The target is FlgN, a bacterial flagellar protein. Its binding site is a long, mostly helical surface, with a strip of hydrophobic side chains bordered by polar and acidic ones.

Target sequence: MAKTTQDLQATWWEWLSMSERLLTALHRQTVALTLRKVEKIEEIQTDLDDLMDKMQELDDKAAALARGLAEELGVEPSLRSLVNVLEKAEAQQVQALANRVVVVGRNLQAVIDKNQALIASELDFINGTAAILVREAQAQTPGYGPAKSNSRSLAMDQAA

Starting design, a 90-residue minibinder: MTFKEFKKMRKNFIESKLAKVEKLAADGNFNAEELEKIAKLELAFPFVSFFLYLHLKLLALKKFINGDDDDDEAEEEEEEAEEELEELLR

Predicted structure:
């Protein structure tokens, strides 16, 4: 009957705290992407990476705690299996915390979906621009690239 | 895939891209400053890979918490997202 999930729950509370900081950083990234502030995008990505490092540590810790507890209790290492064998009050606490984690996960996913769409649009624009510049550079070199007239760049040749 | 492994793949992708841009600048076809700005904007692409990685972690968390009755479907979603991430960083 001891508080066998106490460390697991504490780890999830830390995860929730870190996820709030992640949400804030993701919103800052949305703004930076919209304004095309490359230096700001890079700065915020460093913050996101630091937060992910911390969240990965919390994930690893939670997984280890869950595996150890499941082994001790003789069940599969899943929340559903653990809740089914825990004392009723403790099971209710764990389930309530897990429900909160799910809600936060949905919020994170929604911001991710938005940022992915913004980045995809910006990358298509950027890649198109870079491709045009590469093609123009290649056309300036005789016999390089699939030039129709097999000549140097029109701008370079016509100016000379 | 761990986040450490993801960061290494992202770093290698960025370095490869920058090396190609520097070669174009060395060939004298573009202004080096302009090419750097374009390359930095193109490197916003790794931020998409970060969001895909986070998506993968959220799928794993959802699977652990809910214990989806159809583990094959959840595993298929995870495999598709992982393949998309790897292709993006290729």
């Amino acid at each position: 009957m001891a508080k066998t999930t106490q460390d697991l729950q504490a780890t999830w509370w830390e995860w929730l705290s870190m996820s709030e900081r992640l949400l804030t950083a993701l919103h800052r990234q949305t703004v930076a992407l919209t304004l095309r502030k490359v230096e700001k995008i890079e700065e915020i990505q460093t913050d996101l990476d630091d937060l992910m490092d911390k969240m990965q540590e919390l994930d690893d810790k939670a997984a280890a705690l869950a595996r150890g507890l499941a082994e001790e209790l003789g069940v599969e290492p899943s929340l559903r299996s653990l809740v089914n064998v825990l004392e009723k009050a403790e099971a209710q606490q764990v389930q309530a915390l897990a429900n909160r984690v799910v809600v936060v996960g949905r919020n994170l996913q929604a911001v991710i979906d938005k940022n992915q769409a913004l980045i995809a649009s910006e990358l298509d624009f950027i890649n198109g621009t870079a491709a045009i510049l590469v093609r123009e550079a290649q056309a300036q070199t005789p016999g390089y690239g699939p030039a129709k007239s097999n000549s140097r760049s029109l701008a370079m040749d016509q100016a000379a | 895939m761990t986040f450490k492994e993801f960061k290494k793949m992202r770093k290698n992708f960025i370095e490869s891209k920058l090396a190609k841009v520097e070669k174009l600048a060395a060939d004298g076809n573009f202004n080096a400053e302009e090419l750097e700005k374009i390359a930095k904007l193109e490197l916003a692409f790794p931020f998409v890979s970060f969001f895909l990685y986070l998506h993968l972690k959220l799928l794993a968390l959802k699977k652990f918490i809910n214990g989806d009755d159809d583990d094959d479907e959840a595993e298929e979603e995870e495999e598709e997202a992982e393949e998309e991430l790897e292709e993006l960083l290729r």

The binder's second helix runs along the strip, while its first helix faces target D49 and D53. Each candidate makes swaps in the best binder so far, called the parent sequence. All structures and outcomes here come from computation, and none has been measured in an experiment.

## Candidate 1: F30L and L52V

With F30L and L52V, the modelled complex seems much more tightly bound. Binder F30, in a loop, rests against target V134, whereas L30 has no lasting contact. Binder position 52, on the second helix, only grazes target Q116 with either side chain. The binder shifts, perhaps because smaller side chains let it settle, but the contacts do not explain the gain. Both swaps enter the parent sequence.

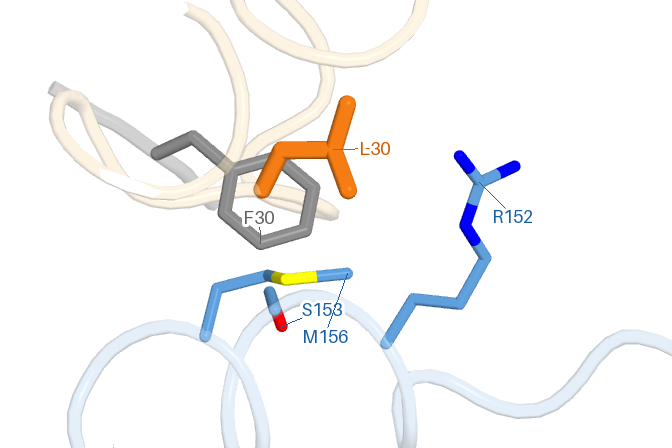
F30L near target R152, S153 and M156, with the old binder overlaid on the new pose; old side chains are gray, new ones orange and target residues blue. These views use one predicted model apiece and draw its polar contacts as dashes; some don't hold up in repeat predictions, and the text doesn't count them.

## Candidate 2: E34L and V48L

The E34L and V48L variant is predicted to be a far worse binder than the parent sequence. In the parent, binder E34 just brushes target L133, while binder V48 sits against target Q116 and I119. The variant cannot be placed reliably. A longer leucine may crowd position 48, though either swap could be responsible. Neither is kept.

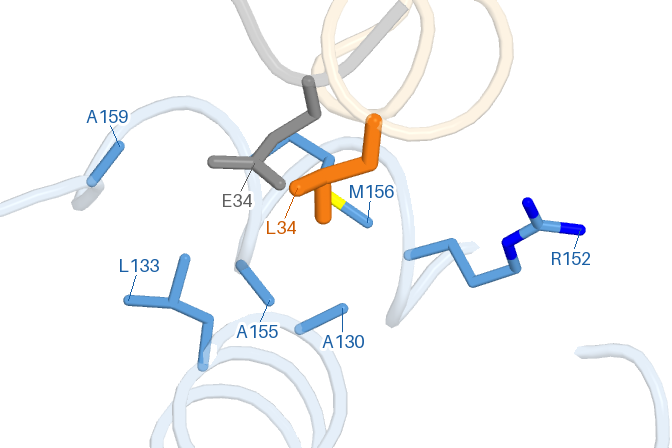
E34L overlaid on the earlier pose, near target A130, L133, R152 and M156.

## Candidate 3: L41E and F64I

Together, L41E and F64I sharply reduce predicted affinity. Binder F64 nestles among target W12, A66, P77, S78 and L79, with a backbone hydrogen bond to L79. I64 ends up against target M52, M55 and Q56 in a different pose, suggesting that the ring anchors this end of the helix. Binder E41 also loses the leucine's light touch on target L123 and I126. The parent stands.

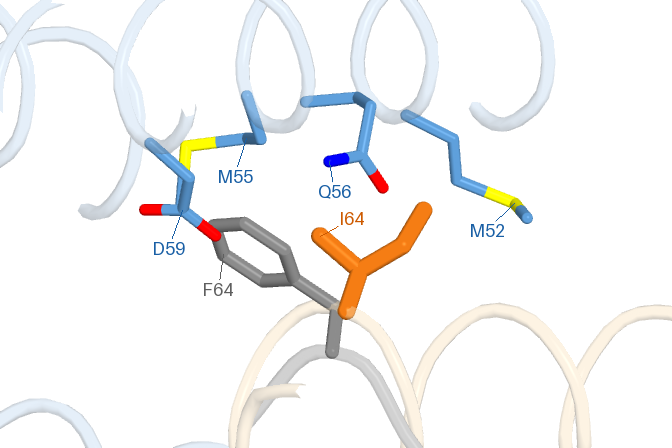
F64I beside target M52, M55, Q56 and D59, with the old binder overlaid on the new pose.

## Candidate 4: K57R and E84D

The expected effect of K57R and E84D is much weaker binding. Binder R57 forms salt bridges with target D59 and D60, which the lysine lacks. However, the shorter D84 on the binder's third helix loses a hydrogen bond to target Q116, and as the pose moves, binder F50 leaves target Q45. New salt bridges evidently do not guarantee a better design, and both swaps are dropped.

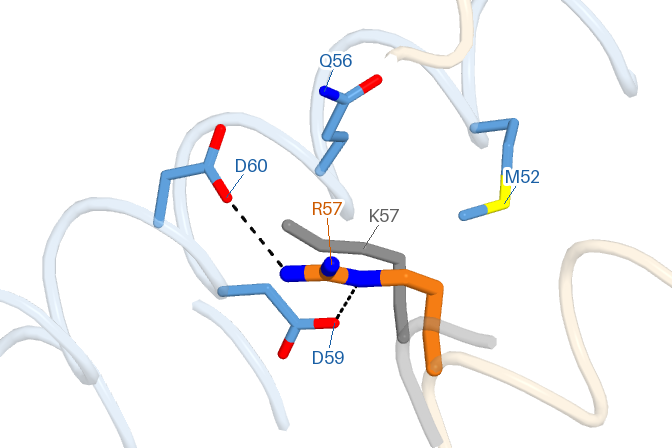
K57R with target M52, Q56, D59 and D60.

## Candidate 5: K7R and K37F

With K7R and K37F, the complex is predicted to be far more loosely bound. In the parent, binder K7 forms a salt bridge with target D53, and binder K37 skims target I126. Arginine keeps the charge but changes its geometry, and phenylalanine adds a rigid ring. No dependable pose emerges to show which matters. The parent is unchanged.

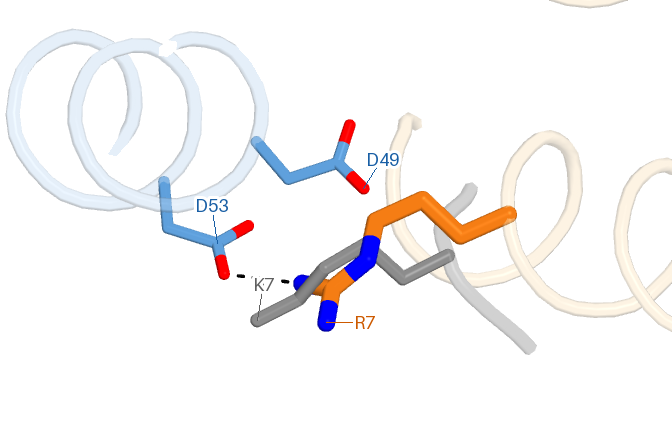
K7R with target D49 and D53.

## Candidate 6: N31I and Y53H

The N31I and Y53H variant looks like a much poorer binder in the prediction, and its placement is uncertain. Binder N31 is a loop residue with no regular target partner. Binder Y53 lies on target M52 and hydrogen bonds to target Q56, and the shorter histidine may be unable to do both. The swaps are discarded.

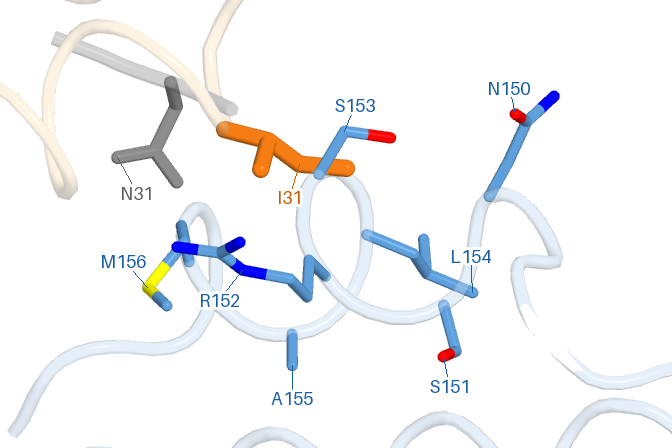
N31I overlaid on the earlier pose, near target residues N150 to M156.

## Candidate 7: R10W and L30W

R10W and L30W bring a large drop in computed affinity and leave no trustworthy pose. Tryptophan cannot replace the salt bridge from binder R10 to target D49, a plausible cause. The other swap adds bulk at a binder loop position that has no stable target contact in the parent. Neither goes forward.

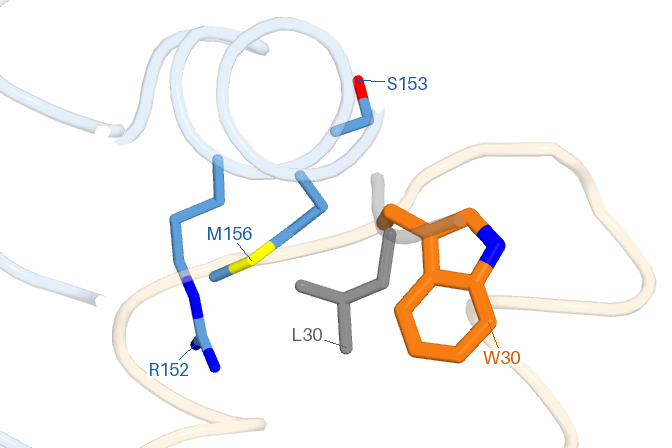
L30W overlaid on the earlier pose, near target R152, S153 and M156.

## Candidate 8: L41A and L58G

The predicted effect of L41A and L58G is that binding gets much weaker. Binder L58 sits against target L108 and Q109; glycine loses that packing and also tends to destabilize helices. Binder A41 gives up only marginal contacts, so position 58 is the likelier cause. The binder moves, and its F50 loses target Q45. The parent stays.

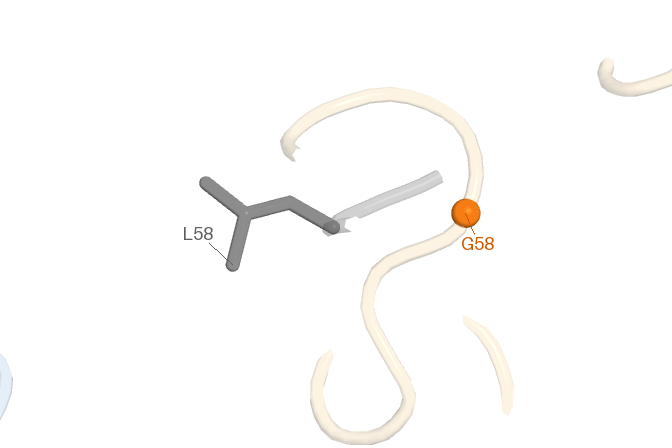
L58G with the old binder overlaid on the new pose and no target residue close enough to draw.

## Candidate 9: N31W and Y53T

With N31W and Y53T, the modelled complex seems much more loosely bound. Binder W31 finds new contacts with target L133, E136 and A137. Binder T53 still touches target M52 but lacks the hydrogen bond to Q56, and in the shifted pose binder F3 comes away from target D49, M52 and D53. The gains around the loop apparently cannot repay these losses, and the pair is dropped.

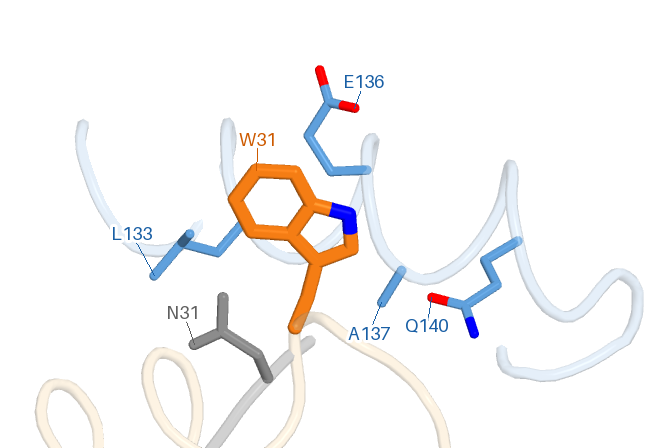
N31W beside target L133, E136, A137 and Q140, with the old binder overlaid on the new pose.

## Candidate 10: Y53L and I65A

The Y53L and I65A variant is predicted to bind far less well than the parent sequence, with no convincing pose. Binder I65 covers a hydrophobic patch of target L79, A98, V101 and V102, which alanine is probably too small to fill. Leucine at binder position 53 has no hydroxyl to offer target Q56. Both original residues remain.

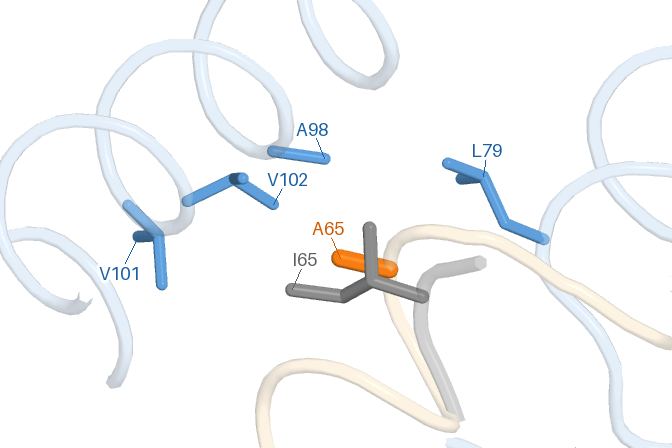
I65A with target L79, A98, V101 and V102.

## Candidate 11: L41I and H55N

L41I and H55N leave predicted affinity about the same. Binder N55 keeps the histidine's hydrogen bond to target Q109 while giving up its packing, which suggests that the polar link matters more than the ring. Binder I41 stays at the margin, brushing target L123 and N127. With no clear gain, the parent is retained.

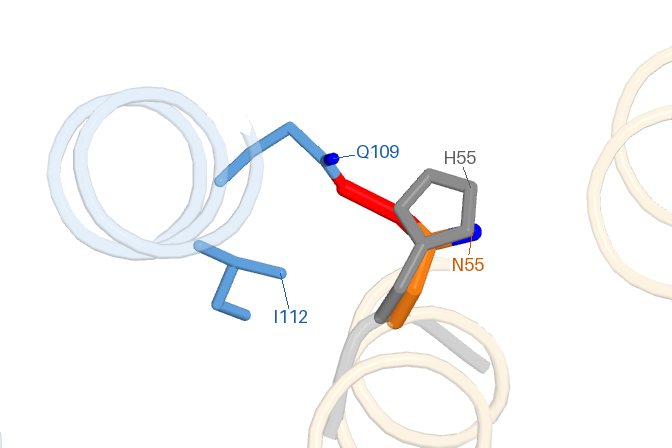
H55N with target Q109 and I112.

## Candidate 12: F3Y and E33K

The expected effect of F3Y and E33K is far weaker binding. Binder Y3 keeps the phenylalanine's contacts with target D49, M52, D53 and Q56 and adds a hydrogen bond to D49. Binder position 33 reverses charge but has no consistent target contact either way. The loss may stem from a shift in pose, which costs binder F50 its packing on target Q45 and binder H55 its packing on target Q109. Neither swap is kept.

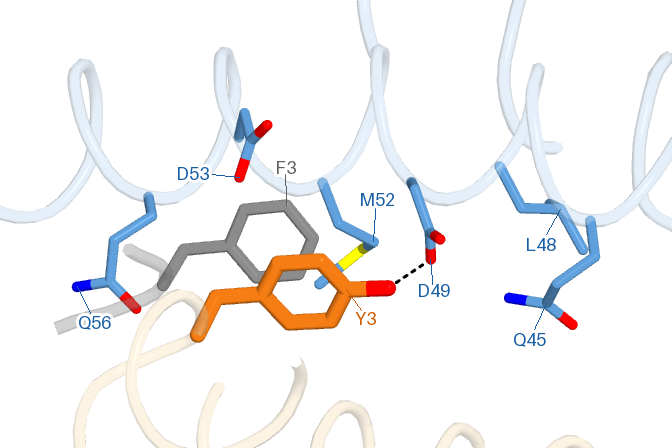
F3Y with target Q45, L48, D49, M52, D53 and Q56.

## Candidate 13: F3A and L41H

With F3A and L41H, the complex is computed to be much more loosely bound, and no reliable pose appears. Alanine removes the ring that binder F3 spreads over target D49, M52, D53 and Q56. That seems a greater disturbance than histidine at the lightly engaged binder position 41, although the two are not separated. The parent stands.

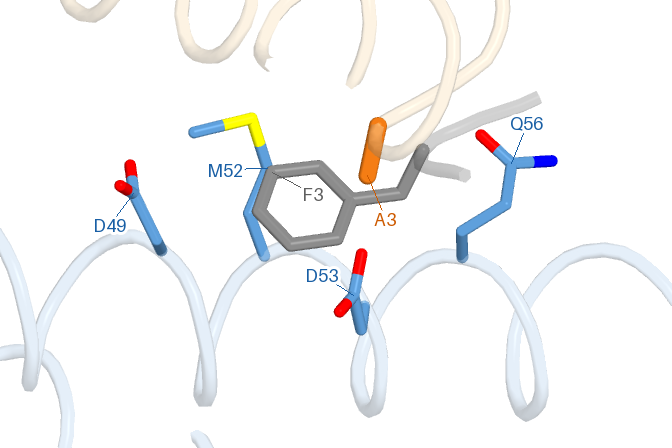
F3A with target D49, M52, D53 and Q56.

## Candidate 14: F47L and R90S

The F47L and R90S variant is predicted to be a better binder than the parent sequence. Binder L47 keeps target I41, Q45 and I119 and trades E42 for Q29. The pose adjusts, bringing binder L43 onto target I41 and giving binder N66 a backbone hydrogen bond with target R80. Binder position 90, at the chain's end, has no sustained target contact, so the smaller, more flexible leucine is the likelier contributor. Both swaps join the parent.

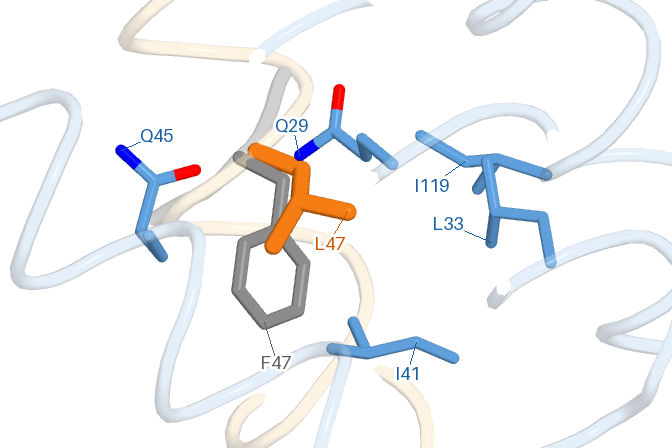
F47L among target Q29, L33, I41, Q45 and I119, with the old binder overlaid on the new pose.

## Candidate 15: K37L and L41K

K37L and L41K raise predicted affinity. Neither binder position has a persistent target contact in the current parent. Now L37 lies on target I126 and A130, and K41 on target I126 and N127, plausibly using its long hydrocarbon stem. In the shifted pose, binder F51 reaches target L26, and binder F64 and I65 make backbone hydrogen bonds with target L79 and R80. Binder E36, K40 and L43 lose some packing. Both swaps are carried forward.

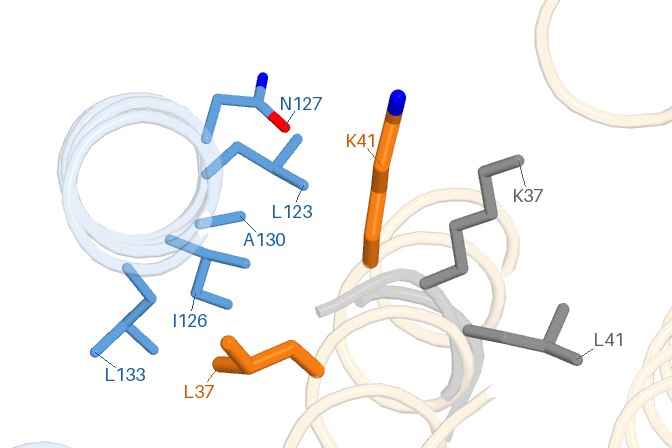
K37L and L41K beside target L123, I126, N127, A130 and L133, with the old binder overlaid on the new pose.

## Candidate 16: T2N and N29K

The predicted effect of T2N and N29K is that binding gets neither stronger nor weaker. Both are in binder loops: position 2 grazes target Q56 before and after, and position 29 has no settled contact. Elsewhere, binder F51 trades target L26 for Q29, and binder I65 loses its backbone bond to target R80, at no apparent net cost. The parent is unchanged.

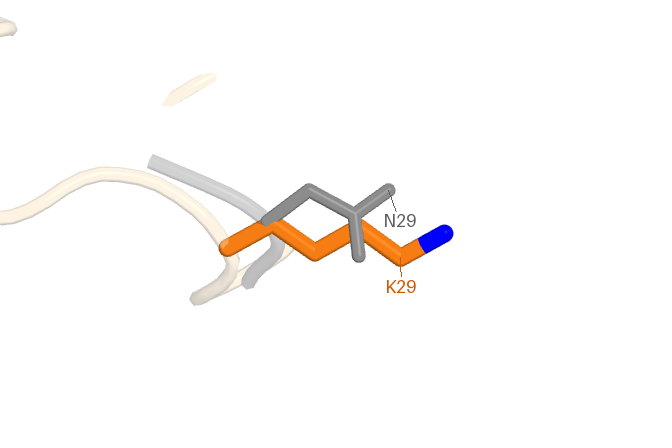
N29K, with no target residue close enough to draw.

## Candidate 17: F50Y and F64V

With F50Y and F64V, the modelled complex seems far more loosely bound. Binder V64 retains only target W12 from the phenylalanine's pocket. Binder Y50 gains hydrogen bonds to target D49 but loses target Q45 and M52. The pose slips, breaking the salt bridge from binder R10 to target D49 and the packing of binder L54 on target L22 and binder I65 on target L79. An underfilled pocket may be responsible. Both swaps are dropped.

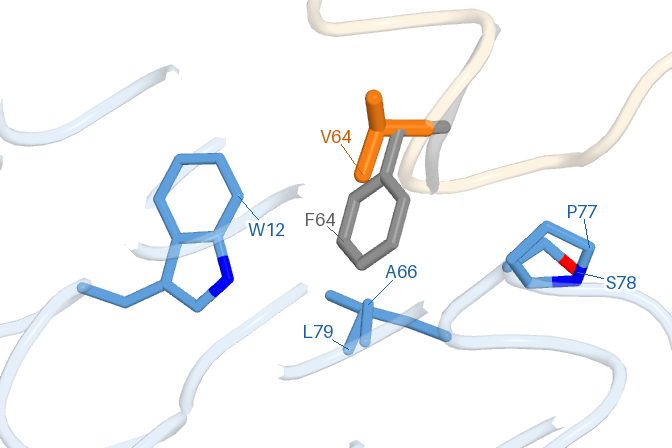
F64V with target W12, A66, P77, S78 and L79.

## Candidate 18: K7I and F64R

The K7I and F64R variant is predicted to be a far worse binder, and it cannot be placed with confidence. Binder I7 has no charge to pair with target D53, while binder R64 brings a charge to the largely nonpolar pocket around target W12 and L79. Either could account for the loss, and neither is kept.

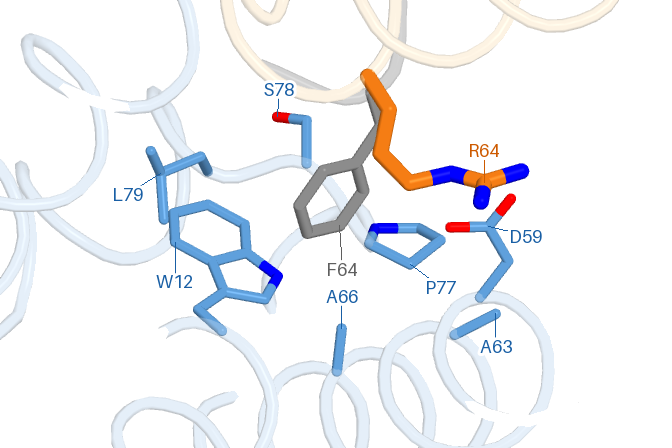
F64R overlaid on the earlier pose, near target W12, D59, A66, P77, S78 and L79.

## What the predictions favor

The best design overall is candidate 15, which carries F30L, K37L, L41K, F47L, L52V and R90S. It has a confidently modelled interface and is predicted to bind far better than the starting design.

Final sequence: MTFKEFKKMRKNFIESKLAKVEKLAADGNLNAEELELIAKKELAFPLVSFFVYLHLKLLALKKFINGDDDDDEAEEEEEEAEEELEELLS

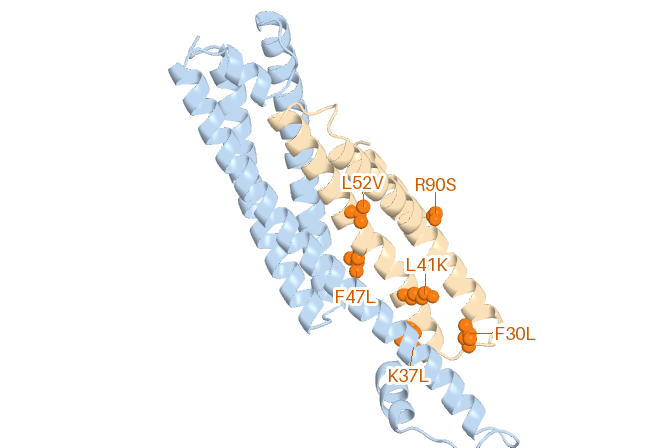
The final complex, with the target pale blue, the binder pale orange and side chains that differ from the start as orange spheres.

Because the swaps come in pairs, preferences at single positions are inferences. The predictions favor a long helix with a continuous hydrophobic face. Binder V48, F50, F51, L54, L58 and L61 cover the target strip that includes W15, L22, L26, L48, M52, L108, I112 and I119. At one end, binder F64 fills the pocket by target W12 and L79, with I65 beside it on target V101 and V102. Every candidate that replaces either fares much worse. Toward the other end, leucine suits binder position 47 against target I41, and binder L37 with K41 suits the surface around target I126.

Along the edge, the models favor positive side chains at binder positions 7 and 10 for target D53 and D49, and phenylalanine at position 3. Binder position 53 appears to need tyrosine for target M52 and Q56, and position 55 a hydrogen-bonding group for target Q109.

The predictions argue against stripping side chains from the hydrophobic face, removing the charges that face the target's acids, and adding bulky residues to the binder loop at positions 30 and 31. An extra hydrogen bond or salt bridge is also a poor trade when the binder shifts and loses established packing.